# Mutations in a minibinder against a DUF2188 domain-containing protein

The target is a DUF2188 domain-containing protein from Bradyrhizobium sediminis.

Target sequence: MSIRRDTWYVAFRHPNGLPEAYARASRTFATELEAKQFAAERLVDGCDDVTAGTLNPHQPKRIIGSSQLPRWLGIDK

Starting binder sequence: SKKEERRLRKMDKYMNIIRRILEKLKIDLADDVVDLIVVTAANVIMEYEGGLRERMLIAIKNDVKDQGYNVSESDIEKIVDAIMDYLNQ

Here is the predicted structure of the unmutated complex.
Amino acid sequence: MSIRRDTWYVAFRHPNGLPEAYARASRTFATELEAKQFAAERLVDGCDDVTAGTLNPHQPKRIIGSSQLPRWLGIDK
Amino acid sequence: SKKEERRLRKMDKYMNIIRRILEKLKIDLADDVVDLIVVTAANVIMEYEGGLRERMLIAIKNDVKDQGYNVSESDIEKIVDAIMDYLNQ
């Protein structure tokens, strides 16, 4: 059995402003830690609808919705 | 590693292309559903050399069902056909 570490994506939308700022985009990372760092930076930047999840096609996917993001980041109570 | 970084950048490329394709289709889907479909389709494109239409249909249908999302088979077909149109350019 081949065990691969999960790779992650973070998806986000830039704050309201220019029309291209509404475009949803994503970035991928080799580790969960890198994804968490990027997601936290996007929240500090004021990005809307920040979400994350795993990319492994052979395991159940984890999806971190925007409402769960603070808990995933460890910044909620 | 250089190989892992190239794979990640290629994955970024396909995910963002697929997002643009979905936006043009104007199908009413929540962001988390779109995120799942984008990931699933990009994974198929990255992993396989052929049979992409059928593989994407199966993978998206299974992943949507596994997450409990309600997406019609006709919408899945529209999405996959649009992705295939791009890939066949």

All structures and binding effects described here are computed predictions rather than measurements.

## Step 1: L8M/D12S/L36F

L8M/D12S/L36F appears in the model to impair binding severely relative to the parent, the best design so far. In the parent, binder Leu8 and Asp12 hydrogen-bond to target Thr28, Asp12 also pairs with target Arg27, and Leu36 rests on target Lys61. The variant has no reliable pose, so removal of the Asp12 carboxylate is only one possible cause.

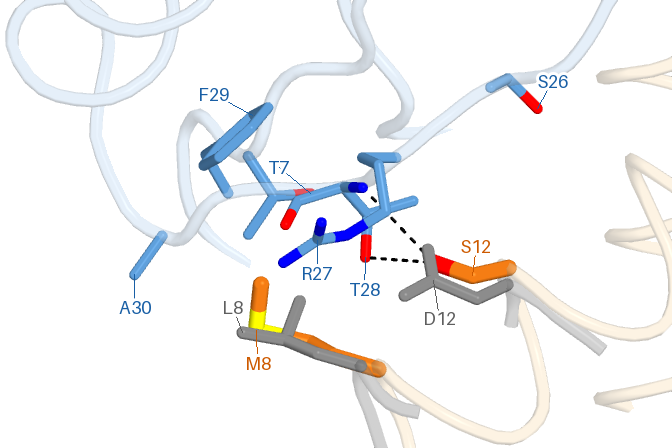
L8M and D12S near target Arg27, Thr28, Phe29 and Ala30, with old side chains gray, new ones orange and target residues blue. Only one of the repeated predictions is pictured each time, with dashes for its possible hydrogen bonds; only those that persist from model to model count as bonds in the text.

## Step 2: R19Q/L36V

After R19Q/L36V, the binder is predicted to hold the target about as tightly as the parent does. Binder Arg19 hydrogen-bonds to target Ser26 and packs against Ala25 and the like-charged Arg24, whereas Gln19 finds no lasting partner. Position 36 moves from target Lys61 to Thr28. Because the pose changes, the tie says little about whether Arg19 is dispensable in the original arrangement. The parent is kept.

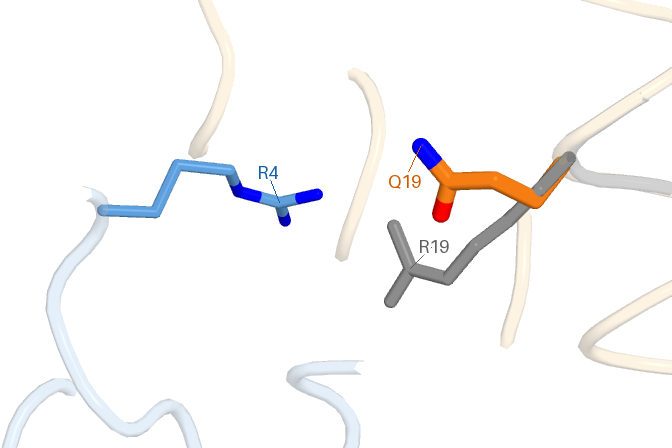
R19Q with target Arg4, the old binder superimposed on the new pose.

## Step 3: M11F/D32I/Q67W

In terms of predicted binding, M11F/D32I/Q67W is neither a gain nor a loss. Binder Phe11 keeps the methionine's contacts with target Thr28 and Leu55, and Trp67 stays on target Ile63. Ile32 reaches target Thr51 and Ile63, where the aspartate had no stable contact, but binder Asn43 loses a hydrogen bond to the target backbone. The added hydrophobic bulk brings no net benefit and is not retained.

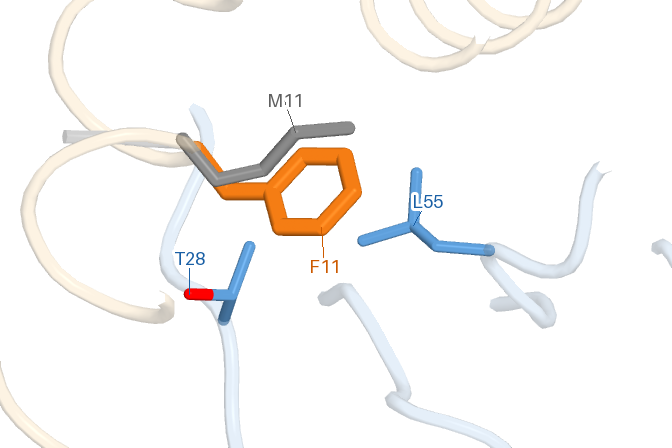
M11F beside target Thr28 and Leu55.

## Step 4: V39D/N43L

V39D/N43L is predicted to be strongly destabilizing for binding. Binder Val39 lies against target Tyr9, Leu55 and Lys61, while Asn43 hydrogen-bonds to the Leu55 backbone and touches Pro57. No dependable pose emerges for the variant. Burying a carboxylate on this largely nonpolar patch is plausibly costly, although N43L may contribute.

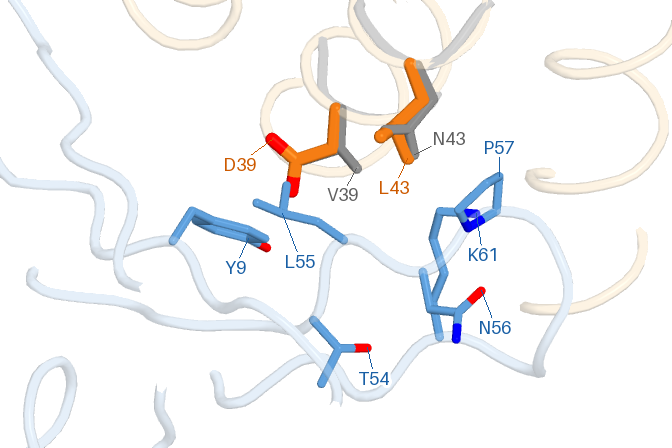
V39D and N43L near target Tyr9, Leu55, Pro57 and Lys61, the variant superimposed on the parent's pose.

## Step 5: R19I/E23K/N43D

With R19I/E23K/N43D, the parent is expected to remain much the better binder. Ile19 still touches target Arg24 but cannot make the arginine's hydrogen bond to Ser26, and binder Arg20 loses its bond to the Arg24 backbone. Position 23 stays at the margin of the interface. Asp43 gains a salt bridge to target Lys61 and a hydrogen bond to the Asn56 backbone, which evidently do not make up for the other changes.

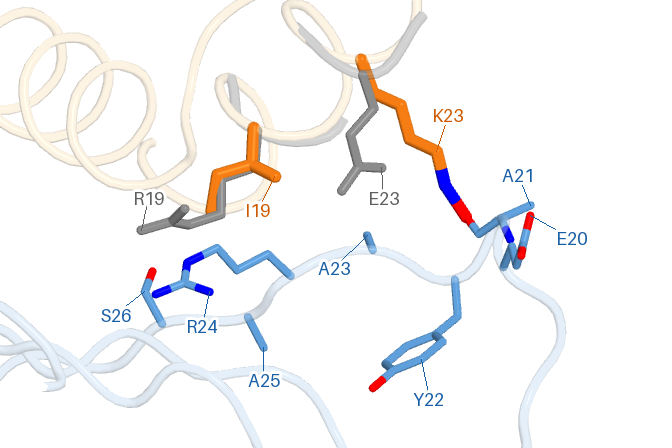
R19I and E23K along target Glu20 to Ser26.

## Step 6: L8S/E23S/L36I

The L8S/E23S/L36I variant should, by prediction, bind far less tightly than the parent. The pose changes: position 8 leaves target Thr28, Phe29 and Ala30 for Ile63, Ile36 lands on target Ser26 to Thr28, and Ser23 has no stable contact. Losing the leucine's nonpolar surface may help unseat the first helix, but that mutation is not isolated.

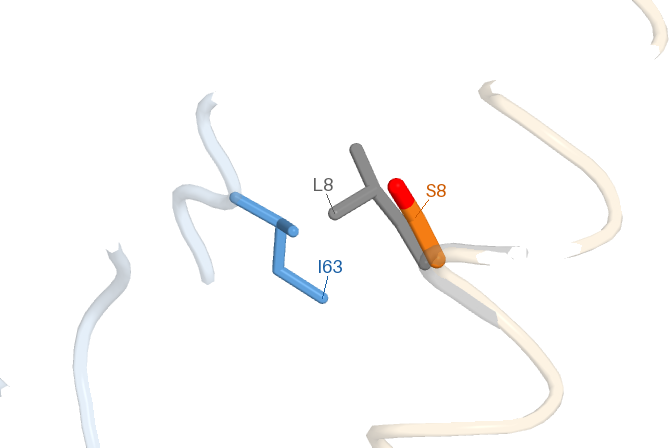
L8S with target Ile63, the old binder superimposed on the new pose.

## Step 7: N43Y/A59M

N43Y/A59M appears to improve computed binding. Binder Tyr43 gives up the asparagine's hydrogen bond but packs against target Ile3 as well as Pro57. Met59, on the third helix, also reaches Pro57, where alanine made no lasting contact. Enclosing the proline with a ring and a flexible nonpolar chain probably outweighs the polar losses, which include the salt bridge from binder Asp12 to target Arg27. Both mutations enter the parent.

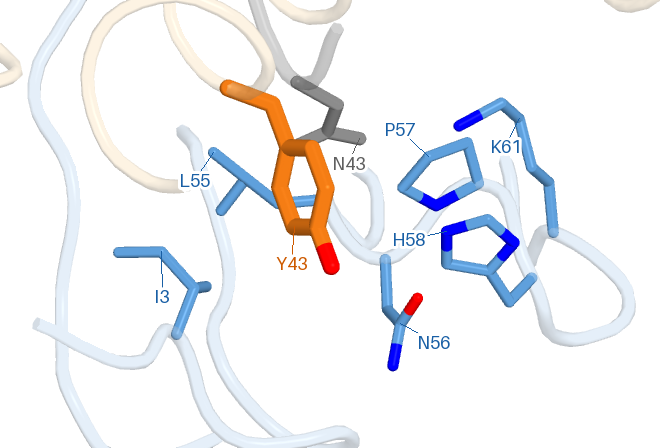
N43Y near target Ile3, Leu55 and Pro57.

## Step 8: D12Y/D35W

After D12Y/D35W, the modelled binder holds the target far more loosely than the parent does. Binder Asp12 hydrogen-bonds to both the backbone and side chain of target Thr28, and Asp35 forms a salt bridge with target Arg24. With bulky aromatics replacing both carboxylates, no reliable pose is found. Lost polar pairing and crowding are both plausible causes.

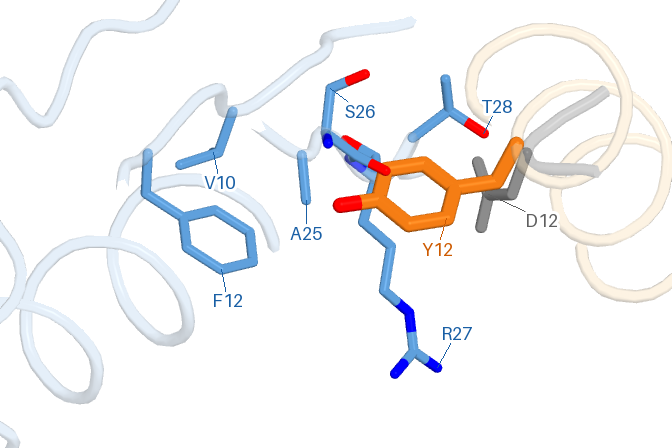
D12Y near target Ser26, Arg27 and Thr28, the variant superimposed on the parent's pose.

## Step 9: R7G/E23K/D35E

For predicted binding, R7G/E23K/D35E is a large step backward. In the parent, Arg7 touches target Met1, Glu23 grazes target Arg24, and Asp35 pairs with that arginine. The variant cannot be placed with confidence. Glycine may weaken the first helix, Lys23 may be repelled by the arginine, and Glu35, despite keeping the charge, may be too long.

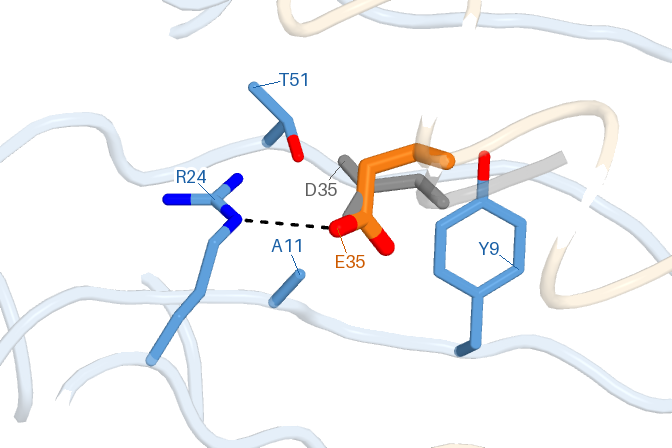
D35E near target Tyr9, Ala11, Arg24 and Thr51.

## Step 10: E23F/D31S/D32I

E23F/D31S/D32I is predicted to stabilize binding. Binder Phe23 packs on target Glu20 and Ala21, and Ile32 and Leu36 both gain contact with target Ile63. Ser31 gives up salt bridges to target Arg13 and Arg24, but replaces a close approach of like charges at target Asp49 with a hydrogen bond. Relief of that repulsion may matter, particularly as D32I brought no net gain in the combination of step 3. All three mutations are carried forward.

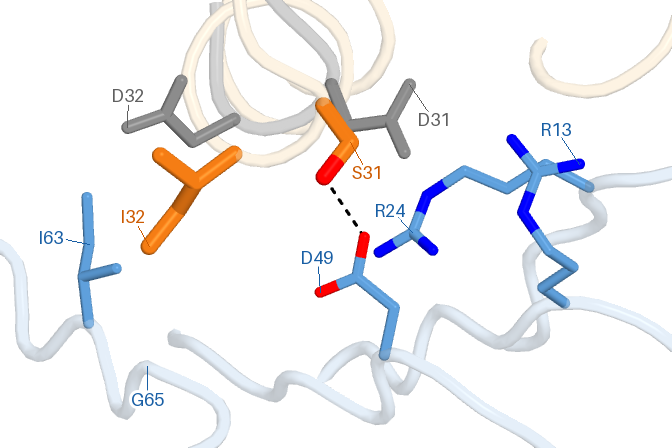
D31S and D32I near target Arg13, Arg24, Asp49 and Ile63.

## Step 11: L8F/D63Y

If L8F/D63Y is adopted, predicted binding falls below that of the parent. Phe8 keeps the leucine's contacts and adds target Thr7. Tyr63 still touches target Lys61 but cannot form the aspartate's salt bridge, and binder Leu36 loses contact with the same lysine. Weaker engagement of Lys61 is a reasonable explanation, though the larger ring at position 8 could also be responsible.

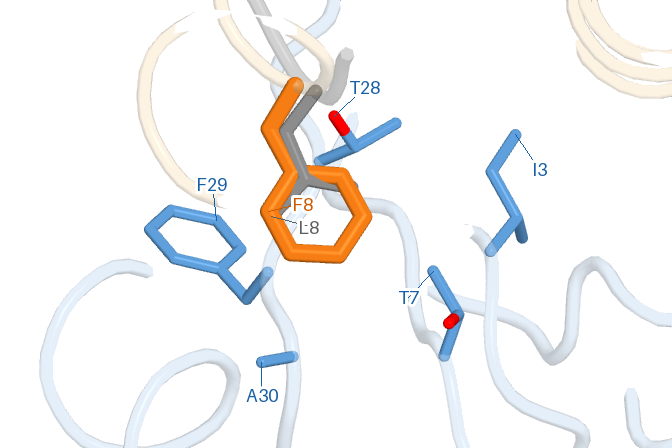
L8F near target Thr7, Thr28, Phe29 and Ala30.

## Step 12: R20F/D35W

The R20F/D35W variant is expected to bind much less tightly than the parent. Binder Arg20 rests on target Tyr22, while Asp35 sits against target Ala11, pairs with Arg24 and hydrogen-bonds to Thr51. As in steps 8 and 9, no trustworthy pose results. The recurrence suggests that position 35 needs a short acid, although it is never mutated alone.

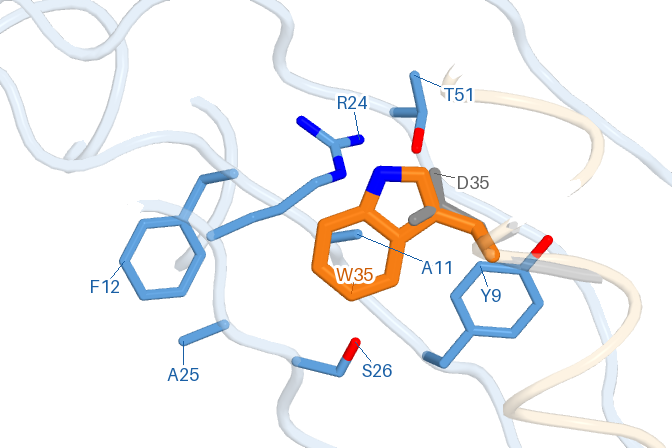
D35W near target Ala11, Arg24 and Thr51, the variant superimposed on the parent's pose.

## Step 13: R9E/R20S/S31I

R9E/R20S/S31I appears to impair modelled binding. Glu9 removes a positive charge near target Arg27, but also loses the arginine's hydrogen bond to the target Thr28 backbone. Ser20 only grazes target Tyr22. Ile31 presses a nonpolar group against target Asp49 in place of a hydrogen bond, which is probably a poor exchange beside a carboxylate.

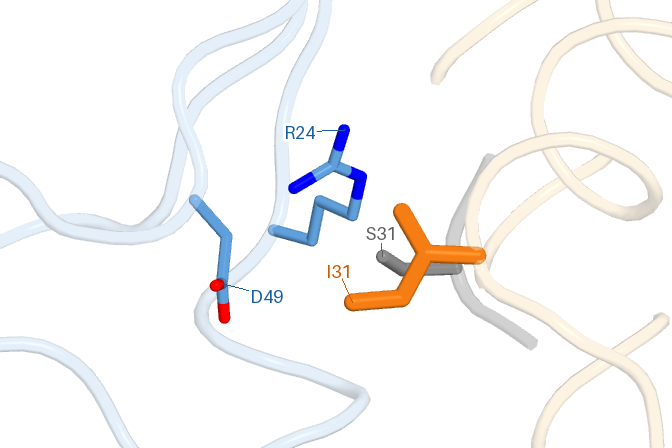
S31I beside target Arg24 and Asp49.

## Step 14: R7A/R9Y

After R7A/R9Y, the binder's predicted hold on the target is about the same as the parent's. Ala7 loses the arginine's contacts with target Met1, and Tyr9 has no persistent partner. Gains elsewhere, including a restored salt bridge from binder Asp12 to target Arg27, may compensate. Neither arginine seems essential, but the parent is kept.

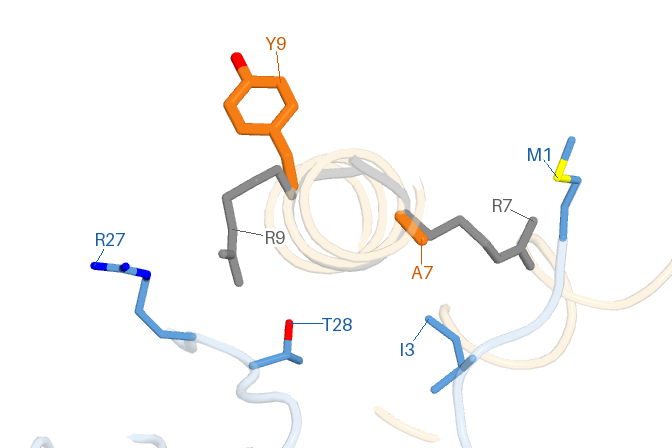
R7A and R9Y near target Met1, Ile3, Arg27 and Thr28.

## Step 15: F23E/E54S

In computed binding, F23E/E54S neither gains nor loses ground. Glu23 abandons the ring's contacts with target Glu20 and Ala21, while position 54 has no stable target contact in either form. Binder Arg20 regains its hydrogen bond to the target Arg24 backbone. The tie suggests that Phe23 is not the main source of the gain in step 10. The parent is unchanged.

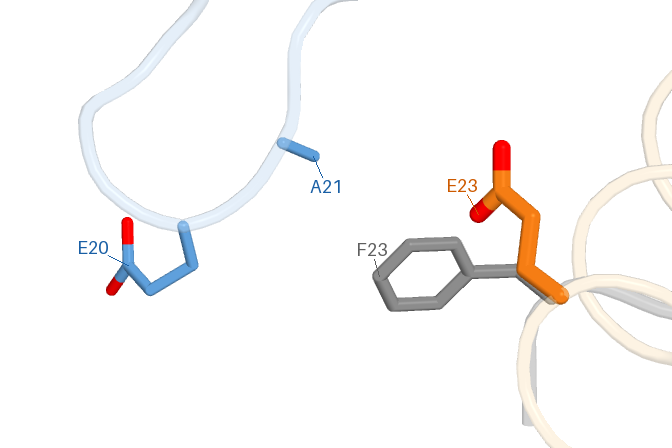
F23E beside target Glu20 and Ala21.

## Step 16: F23Y/E47I

F23Y/E47I is predicted to be neutral for binding. Tyr23 packs where phenylalanine does. Ile47 remains against target Ser2 and Ile3 without the glutamate's hydrogen bonds to them. Those bonds may be worth little at the target's presumably flexible N terminus. Neither mutation is retained.

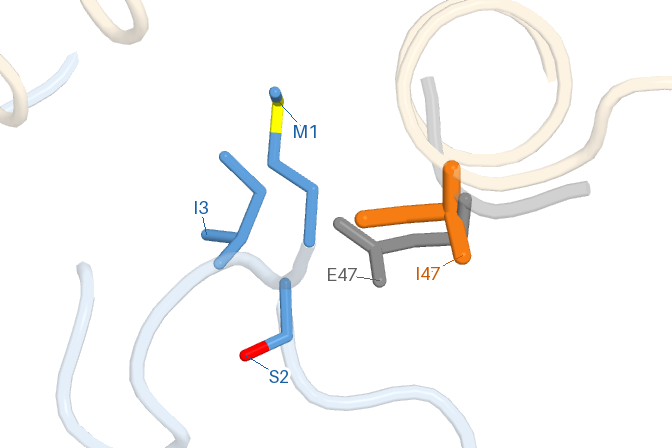
E47I near target Met1, Ser2 and Ile3.

## Step 17: R7Y/V39A

With R7Y/V39A, the binder is predicted to outperform the parent. Tyr7 packs on target Met1 without the arginine's hydrogen bond, and Ala39 keeps target Tyr9 but releases Leu55. Binder Met11, Met15 and Ile32 gain contacts with target Thr28, Tyr9 and Thr51, respectively, while other contacts lapse. A smaller nonpolar residue at position 39 may let the helices settle more favorably, but the contacts do not clearly explain the gain. Both mutations join the parent.

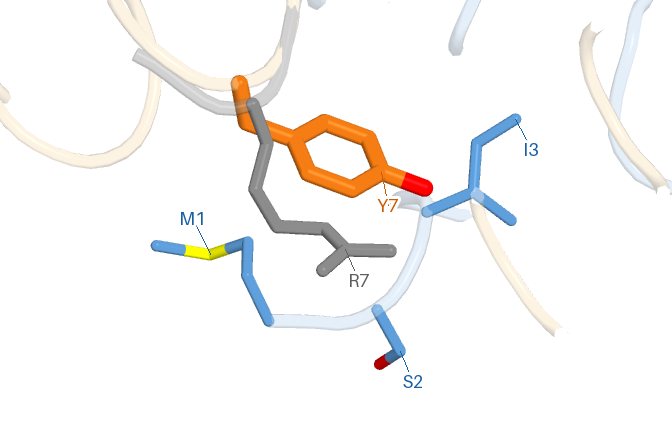
R7Y near target Met1, Ser2 and Ile3.

## Step 18: F23R/Y43K

The F23R/Y43K variant should, according to the model, bind far less tightly than the parent. Arg23 touches only target Ala21. Lys43 hydrogen-bonds to the target backbone at Asp6 and Asn56 but loses the ring's packing on Ile3 and Pro57. Since Phe23 can be replaced without net cost in step 15, loss of Tyr43 is the likelier cause, though a positive charge at position 23 also accompanies the losses in steps 5 and 9.

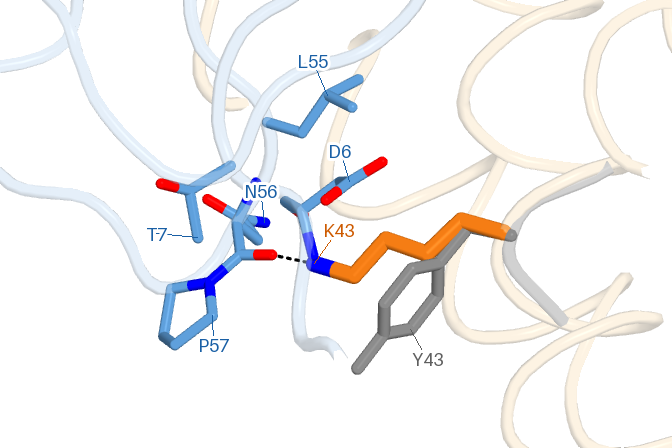
Y43K near target Asp6, Asn56 and Pro57, the old binder superimposed on the new pose.

## Final design

The best design is that of step 17, carrying R7Y/E23F/D31S/D32I/V39A/N43Y/A59M. It is predicted to bind far better than the starting design, with a confidently modelled interface.

Final binder sequence: SKKEERYLRKMDKYMNIIRRILFKLKIDLASIVVDLIVATAAYVIMEYEGGLRERMLIMIKNDVKDQGYNVSESDIEKIVDAIMDYLNQ

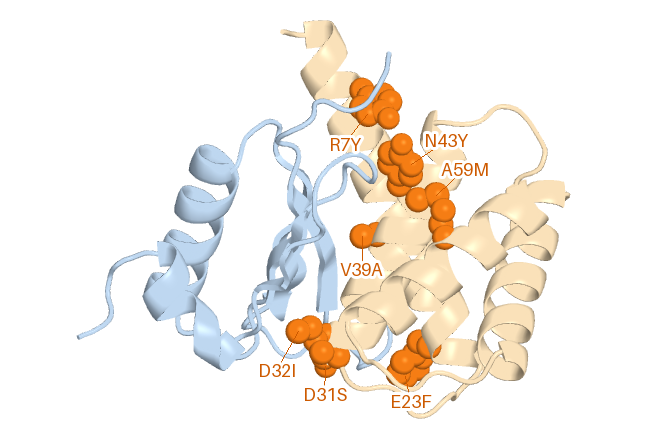
The final complex, with the target pale blue, the binder pale orange and side chains that differ from the start as orange spheres.

## What the target wants from a binder

The predictions favor a first helix that follows the target strand from Arg24 to Phe29. Binder Asp12, Asn16 and Arg19 supply hydrogen bonds there, and Leu8, Met11 and Met15 supply nonpolar packing. On the second helix, they favor a short acid at position 35 facing target Arg24 and Thr51, a small hydroxyl at 31 beside target Asp49, and a small nonpolar residue at 39 on target Tyr9. Hydrophobic side chains suit target Pro57 (binder Tyr43 and Met59) and Ile63 (binder Ile32), and an acid at binder position 63 suits target Lys61. Binder positions 7, 9, 23 and 47 tolerate some variety.

The predictions disfavor replacing binder Leu8, Asp12 or Asp35, placing a charge at 39 or 43, and placing a positive charge at 23. Every mutation is tested in combination, so these preferences remain inferences.